# Shaping a minibinder against Prostate and testis expressed protein 2

The target was Prostate and testis expressed protein 2, from Boreoeutheria.

Target sequence: MFVLVMICLFCQYWGVLNELEEEDRGLLCYKCKKYHLGLCYGIMTSCVPNHRQTCAAENFYILTKKGQSMYHYSRLSCMTNCEDINFLSFERRTELICCKHSNYCNLPMGL

Starting binder sequence: MEKLNIDNYQFIFYRKEFYEEVYEAYKSGELPREFKDKDKDEVLRIFYRKFYGQGFNVAIRRL

In silico complex, binder last:
């Protein structure tokens, strides 16, 4: 008898559908290809993250010979599987900052 | 992909030979063993200055 298995699969499917519907309720993120000192070079728009995304700020730095980070610019987006992490590659650093606590939370502070 | 945890920081290596070099430096005491009192910028600077000439990619996150 497979009735219990079908019921469990149905319950799992139903729960996933409800979760997706609730995620449509209104987080908005900034979207900008190059953001620097309060200005988007190009067009500042918004995006709506899906359930696997958050608001994201990618802060790009150039590293000096002493290893000090010199801010260059930011990219603002909705990002899938965003994690708070830093990448070092050659003389560059990328700082990834993720948030979903409020609309437009991915505005870089103090940069 | 190899990972090394030192205190509350995780280093993620995309090249195994670089991981092995960093791990040997850690075992020998050439890297600090205590990172808990250091913010991300200081940890990045220490690591960068030690391994700068090697040109390897690494990801660093606070646990």
């Amino acid at each position: 008898m497979f009735v219990l298995v079908m019921i469990c699969l149905f319950c799992q499917y139903w729960g996933v559908l409800n979760e997706l519907e609730e995620e449509d309720r209104g987080l908005l993120c900034y979207k900008c290809k190059k953001y620097h000192l309060g200005l988007c070079y190009g067009i500042m728009t918004s995006c709506v993250p899906n359930h696997r995304q958050t608001c994201a700020a990618e802060n790009f730095y150039i590293l000096t010979k002493k290893g000090q980070s010199m801010y260059h610019y930011s990219r603002l987006s909705c990002m899938t599987n965003c994690e708070d992490i830093n990448f070092l590659s050659f003389e560059r650093r990328t700082e990834l900052i993720c948030c979903k606590h409020s609309n437009y939370c991915n505005l870089p502070m103090g940069l | 992909m190899e990972k090394l945890n030192i205190d509350n920081y995780q280093f993620i290596f995309y090249r195994k030979e670089f991981y092995e070099e960093v791990y040997e430096a850690y075992k020998s005491g050439e890297l600090p063993r205590e990172f808990k009192d250091k913010d991300k910028d200081e940890v990045l600077r220490i690591f960068y200055r030690k391994f700068y000439g090697q040109g390897f990619n690494v990801a660093i996150r606070r646990l």

All structures described here were modelled, and every effect on binding was judged by computation rather than measured in an experiment.

## Trial 1: L44R and A59S

The changes L44R and A59S together reduced predicted binding relative to the starting design. Leu44, in the binder's third helix, had rested against target Asn86, Leu88 and Arg93. Ala59, in its third strand, had met target Ile85 and Phe87. The variant could not be placed reliably, so its new contacts were unknown. Both changes put polar groups beside hydrophobic side chains, and the arginine may also have been repelled by target Arg93. The starting design remained the incumbent, the best design so far.

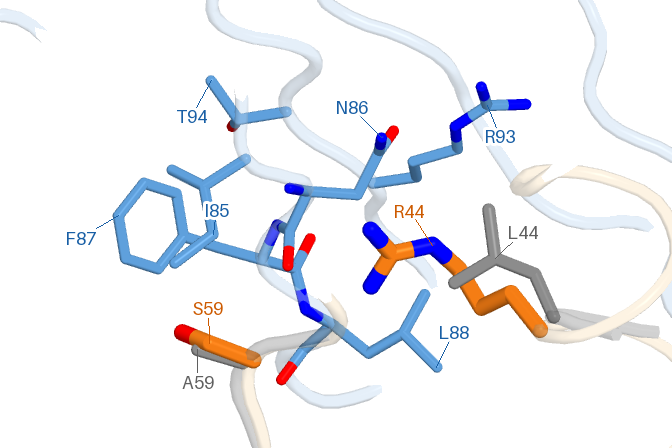
L44R and A59S laid onto the earlier pose, with old side chains in gray, new ones in orange, and target residues including Ile85, Phe87, Leu88 and Arg93 in blue. Dashes in these pictures mark polar contacts in a single prediction; the discussion ignores those that don't recur across predictions.

## Trial 2: N57T, V58D, A59I and I60S

With N57T, V58D, A59I and I60S in the third strand, the design was expected to be a weaker binder. This strand had paired with a target strand through backbone hydrogen bonds, from binder Val58 to target Leu88 and from binder Ile60 to target Asn86. Binder Asn57 had also hydrogen-bonded to target Ser89.

No dependable model of the complex emerged. Valine and isoleucine favor strands more than aspartate and serine do, so the pairing may have suffered, although no single change could be blamed. The incumbent stayed.

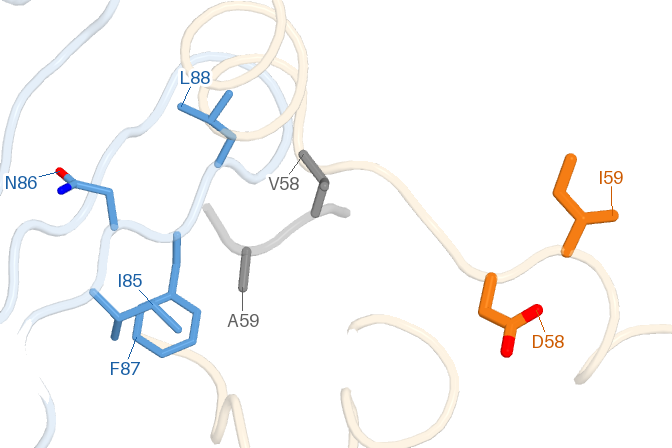
A59I and V58D superimposed on the earlier pose, beside target Ile85, Asn86, Phe87 and Leu88.

## Trial 3: L44W and R49H

Predicted binding was reduced by L44W and R49H, and neither was kept. In the binder's third helix, Arg49 had lain against target Lys66, while Leu44 had sat by target Leu88. The variant's position on the target was uncertain. Tryptophan may have been too bulky for the leucine's space, or histidine may have lacked the arginine's reach.

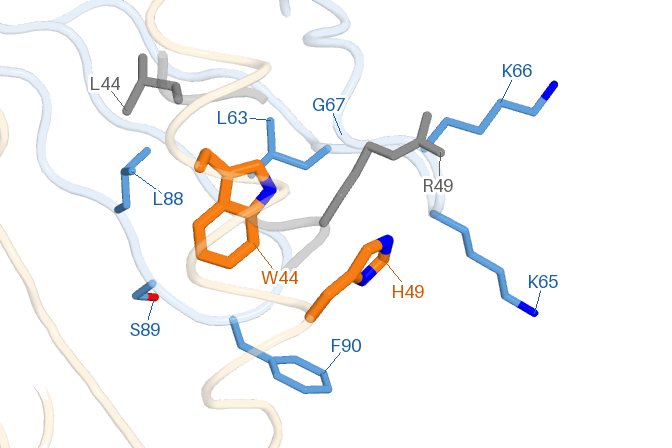
L44W and R49H, with target residues including Leu63, Lys66, Gly67 and Leu88.

## Trial 4: F56I and N57T

F56I and N57T greatly improved predicted binding, and both entered the new incumbent. Phe56, in the loop before the binder's third strand, had only grazed target Leu88. Ile56 made similarly light contact, but extended it to target Ser89 and Phe90. Binder Thr57 kept the asparagine's hydrogen bond to target Ser89 and also fitted closely against that residue. Elsewhere, binder Tyr48 gained contact with target Leu88 and Glu91.

Isoleucine and threonine both branch at the beta carbon, which favors an extended backbone. They may have steadied the start of the pairing strand, though their contributions could not be separated.

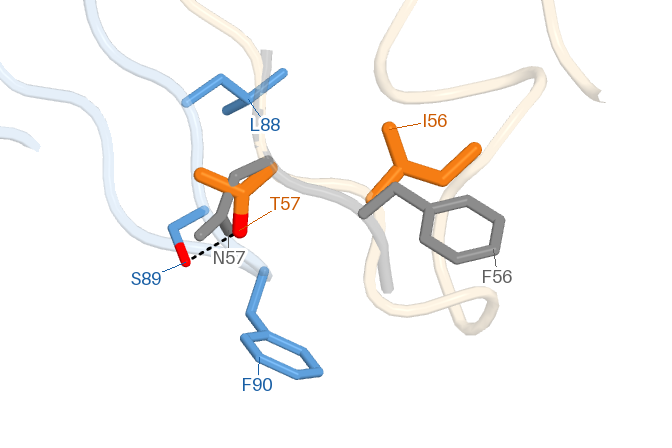
N57T and F56I beside target Leu88, Ser89 and Phe90.

## Trial 5: D41A and R61Q

Combining D41A with R61Q gave what was expected to be a much weaker binder. Asp41, in the binder's third helix, had formed a salt bridge with target Arg93. Arg61, in the third strand, had formed one with target Glu83 while leaning on target Ile85. Neutral side chains cannot make such bridges, which plausibly explained the loss, but the complex was too uncertain to show which mattered. The incumbent was retained.

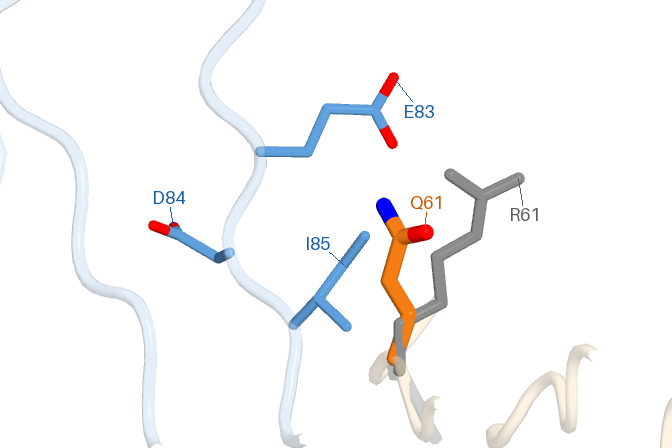
R61Q near target Glu83, Asp84 and Ile85.

## Trial 6: K40F, L44F, Y48F and T57N

The set K40F, L44F, Y48F and T57N sharply reduced predicted binding and was discarded. Binder Lys40 had made a salt bridge with target Glu95, despite lying near the like charge of target Arg93. Binder Tyr48 had spread across target Leu63, Lys65, Gly67, Leu88 and Glu91.

The modelling did not settle on a bound arrangement. Phenylalanines along this helix face removed the lysine's charge and may have crowded the site of Leu44, while T57N reversed part of trial 4.

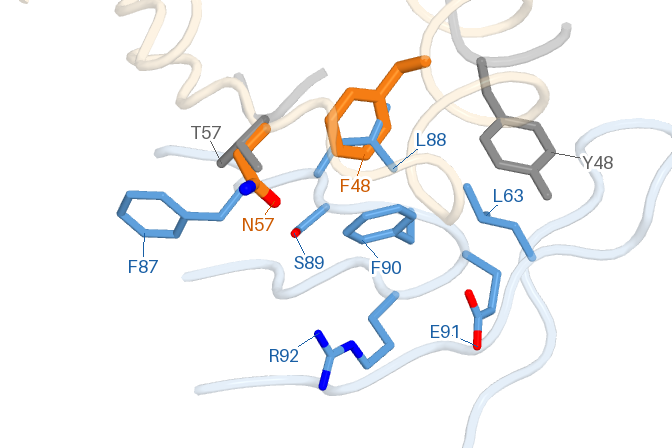
Y48F and T57N overlaid on the earlier pose, among target residues including Leu63, Leu88, Ser89 and Glu91.

## Trial 7: K40R, R45Y, Y48R and I60M

After K40R, R45Y, Y48R and I60M, predicted binding was greatly reduced, leaving the incumbent in place. Binder Arg45 had lain against target Gly67, and the variant offered no trustworthy contacts for comparison. K40R preserved the charge facing target Glu95, but Y48R brought a positive charge to a site bordered by target Leu63, Leu88 and Lys65. Methionine also favors strands less than isoleucine does. Any of the changes could have contributed.

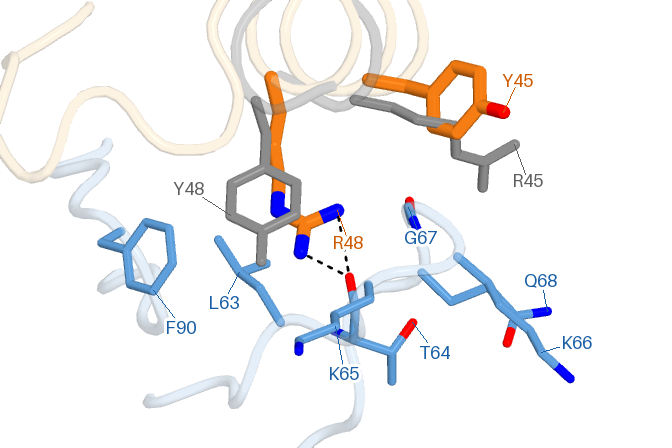
Y48R and R45Y with the target segment from Leu63 to Gln68, and Phe90.

## Trial 8: Q54R

Q54R left predicted binding essentially unchanged. Neither glutamine nor arginine at this binder loop position made lasting contact with the target, so the added charge apparently had no partner there. The incumbent kept Gln54.

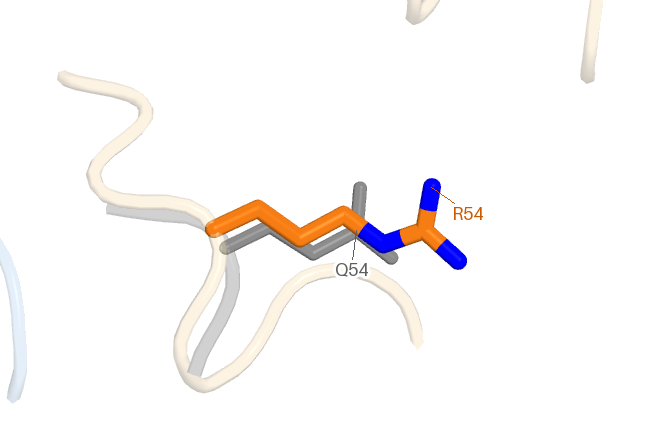
Q54R, with no target residue close enough to be drawn.

## Trial 9: I12T, L44R, R49N and T57A

A design carrying I12T, L44R, R49N and T57A was expected to be a far weaker binder, and it was set aside. Ile12, in the binder's second strand, had only brushed target Ile85. The other positions had met target Asn86 and Arg93 (Leu44), Lys66 (Arg49) and Ser89 (Thr57).

The docking was unreliable, leaving the cause open. Arginine at 44 again risked repulsion from target Arg93, and alanine at 57 lacked the hydroxyl available to bond with target Ser89.

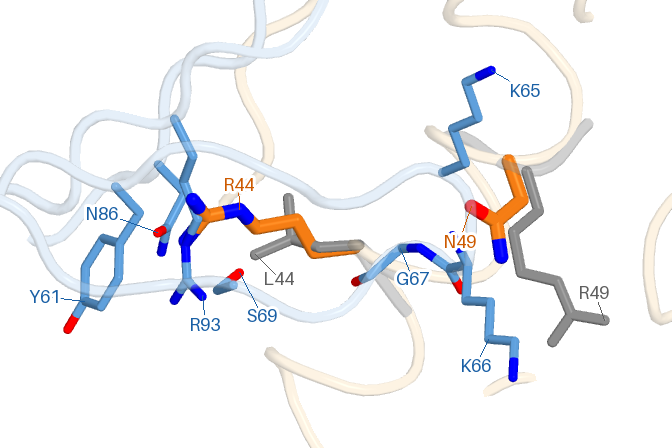
L44R and R49N laid over the earlier pose, near target residues including Lys66, Gly67, Asn86 and Arg93.

## Trial 10: R49L

R49L alone improved predicted binding and became part of the incumbent. Binder Arg49 had touched target Lys66, whereas Leu49 touched both Lys66 and Gly67. Binder Tyr48 also gained a hydrogen bond to the backbone of target Thr64. Leucine can lie along the hydrocarbon part of a lysine without bringing a like charge, which may have let the helix settle better against this loop.

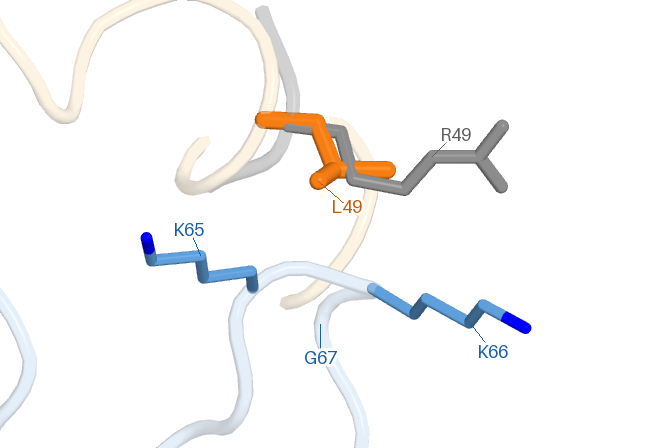
R49L beside target Lys65, Lys66 and Gly67.

## Trial 11: R45E

The single change R45E greatly reduced predicted binding, so Arg45 was kept. Binder Glu45 still touched target Gly67, as the arginine had, but other contacts shifted. Binder Phe47 and Tyr48 both lost target Leu88, and Tyr48 lost its hydrogen bond to target Thr64. Binder Ile60 gained contact with target Leu88.

This pattern suggested that the helix had moved. The contacts did not explain why, especially as an acidic residue might have seemed well suited to the neighborhood of target Lys66.

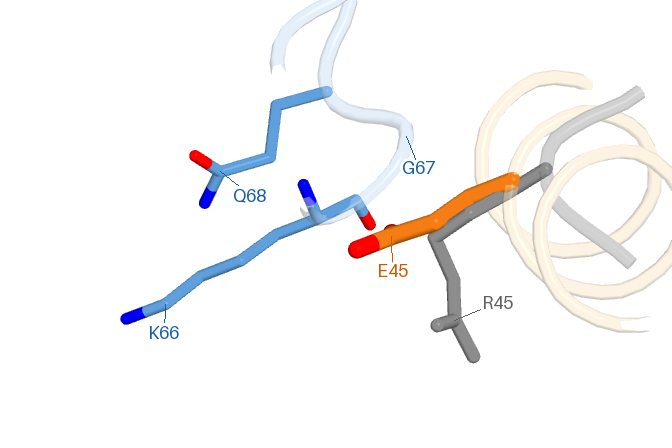
R45E next to target Lys66, Gly67 and Gln68.

## Trial 12: I12V, D41Y, T57N and I60T

Predicted binding was much reduced with I12V, D41Y, T57N and I60T, and none was carried forward. No convincing complex was obtained. Tyrosine could not replace binder Asp41's salt bridge to target Arg93, and T57N removed the threonine that had fitted against target Ser89. The remaining changes trimmed hydrophobic bulk from the binder near target Ile85 and Asn86. These possible costs could not be disentangled.

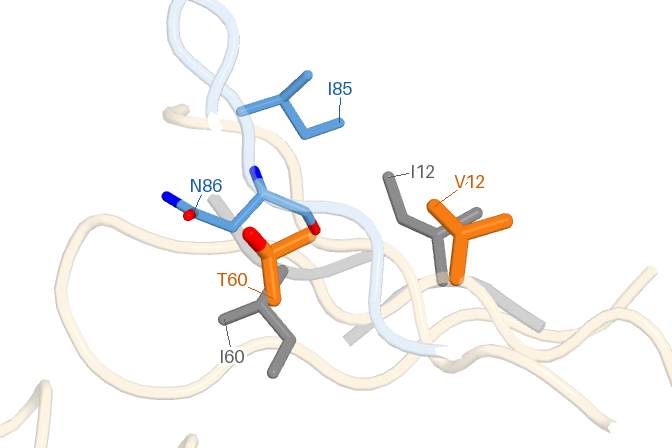
I60T and I12V placed on the earlier pose, beside target Ile85 and Asn86.

## Trial 13: R45D

With R45D, the design was expected to be a much weaker binder, and the incumbent stood. Binder Arg45 had contacted target Gly67, but the aspartate variant had no well-defined placement. Aspartate is short and suits helices poorly. Yet glutamate had also fared badly, so the more consistent inference was that this position disfavored negative charge or needed arginine's length.

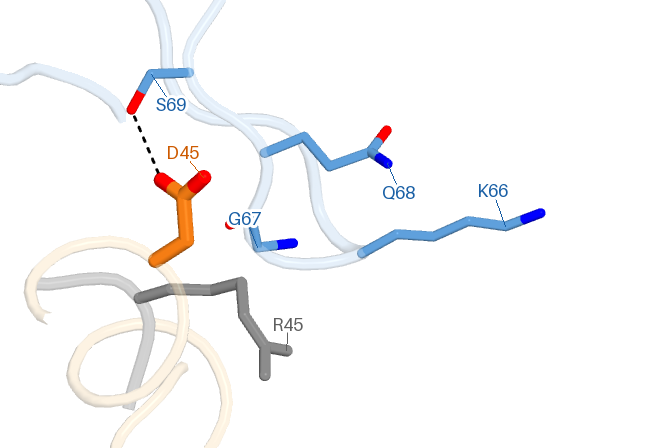
R45D with target Lys66, Gly67, Gln68 and Ser69.

## Trial 14: P32D, V43I, Y48I and L49R

Together, P32D, V43I, Y48I and L49R greatly improved predicted binding, and all passed into the incumbent. Binder positions 32 and 43, in the second and third helices, had no persistent target contact before or after. Ile48 kept the tyrosine's contacts with target Leu63 and Gly67, but gave up Leu88, Phe90, Glu91 and the hydrogen bond to Thr64. The restored Arg49 touched only target Lys66.

Meanwhile, binder Tyr52 gained contact with target Leu63, Thr64 and Lys65, perhaps using room freed by the smaller residue at 48. Binder Lys40 no longer sat close to the like charge of target Arg93. Binder Asp41 lost its salt bridge to Arg93, and Leu44 loosened from target Asn86.

The gain belonged to the whole set, so it did not show that arginine was better than leucine at 49.

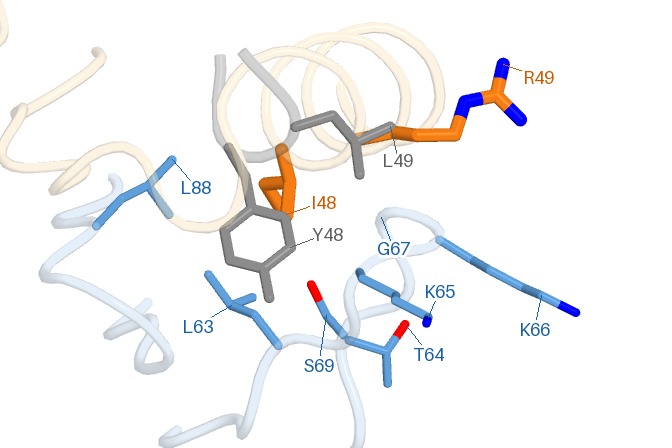
Y48I and L49R among target residues including Leu63, Thr64, Lys66, Gly67 and Leu88.

## Trial 15: L44V, F47W, I60L and R61T

L44V, F47W, I60L and R61T yielded a design expected to be a far weaker binder, and the incumbent held. Binder Phe47 and Ile60 had both pressed against target Leu88, and Arg61 had bridged to target Glu83. The new contacts could not be established. Reshaping the side chains around target Leu88 may have spoiled their fit, and threonine could not supply the salt bridge.

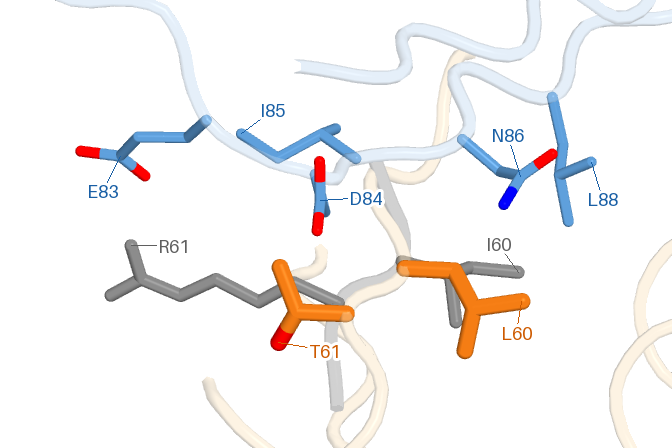
I60L and R61T near target Glu83, Asp84, Ile85, Asn86 and Leu88.

## Trial 16: L44A

Predicted binding was greatly reduced by L44A, which was not adopted. Binder Leu44 had been in only light contact with target Asn86, Leu88 and Arg93, yet the alanine variant found no reliable position on the target. Those slight contacts hardly explained so large an effect. Leucine may have filled space that supported the neighboring interface residues, a role consistent with the poorer predictions for every variant that replaced it.

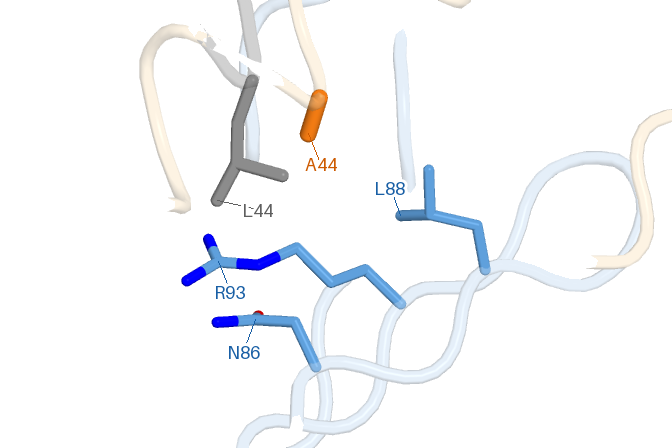
L44A beside target Asn86, Leu88 and Arg93.

## The final design

The best design overall came from trial 14. It differed from the start by P32D, V43I, Y48I, F56I and N57T. It was expected to be a much stronger binder, and its interface was modelled with confidence.

Final binder sequence: MEKLNIDNYQFIFYRKEFYEEVYEAYKSGELDREFKDKDKDEILRIFIRKFYGQGITVAIRRL

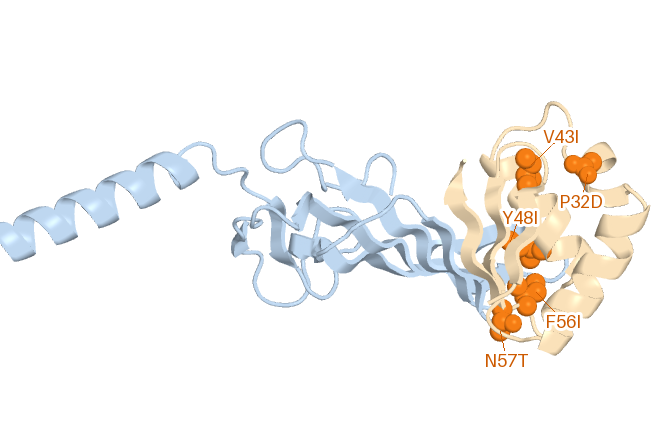
The final complex, with the target in pale blue, the binder in pale orange, and side chains that differ from the start as orange spheres.

## What this target wanted

The predictions favored a binder strand paired with the target's own. In the final model, backbone hydrogen bonds joined binder Ile56, Val58 and Ile60 to target Phe90, Leu88 and Asn86, respectively. Beta-branched side chains suited this stretch, including Thr57, now against target Phe90, while the small Ala59 faced target Ile85 and Phe87.

Hydrophobic side chains at binder positions 47, 56, 58 and 60 gathered around target Leu88, with leucine preferred nearby at 44. Binder Ile48 and Tyr52 covered target Leu63, Arg45 met target Gly67, and either leucine or arginine at 49 could lie against target Lys66. Positive charges at binder positions 40 and 61 paired with target Glu95 and Glu83, although neither was tested alone. The bridge from binder Asp41 was dispensable in the final design, and position 54 tolerated arginine.

The clearest things to avoid, according to the predictions, were an acidic residue at binder position 45 and a cut to alanine at 44. Combined changes also cautioned, less directly, against charge or aromatic bulk at 44 and against polar replacements at 58 to 60.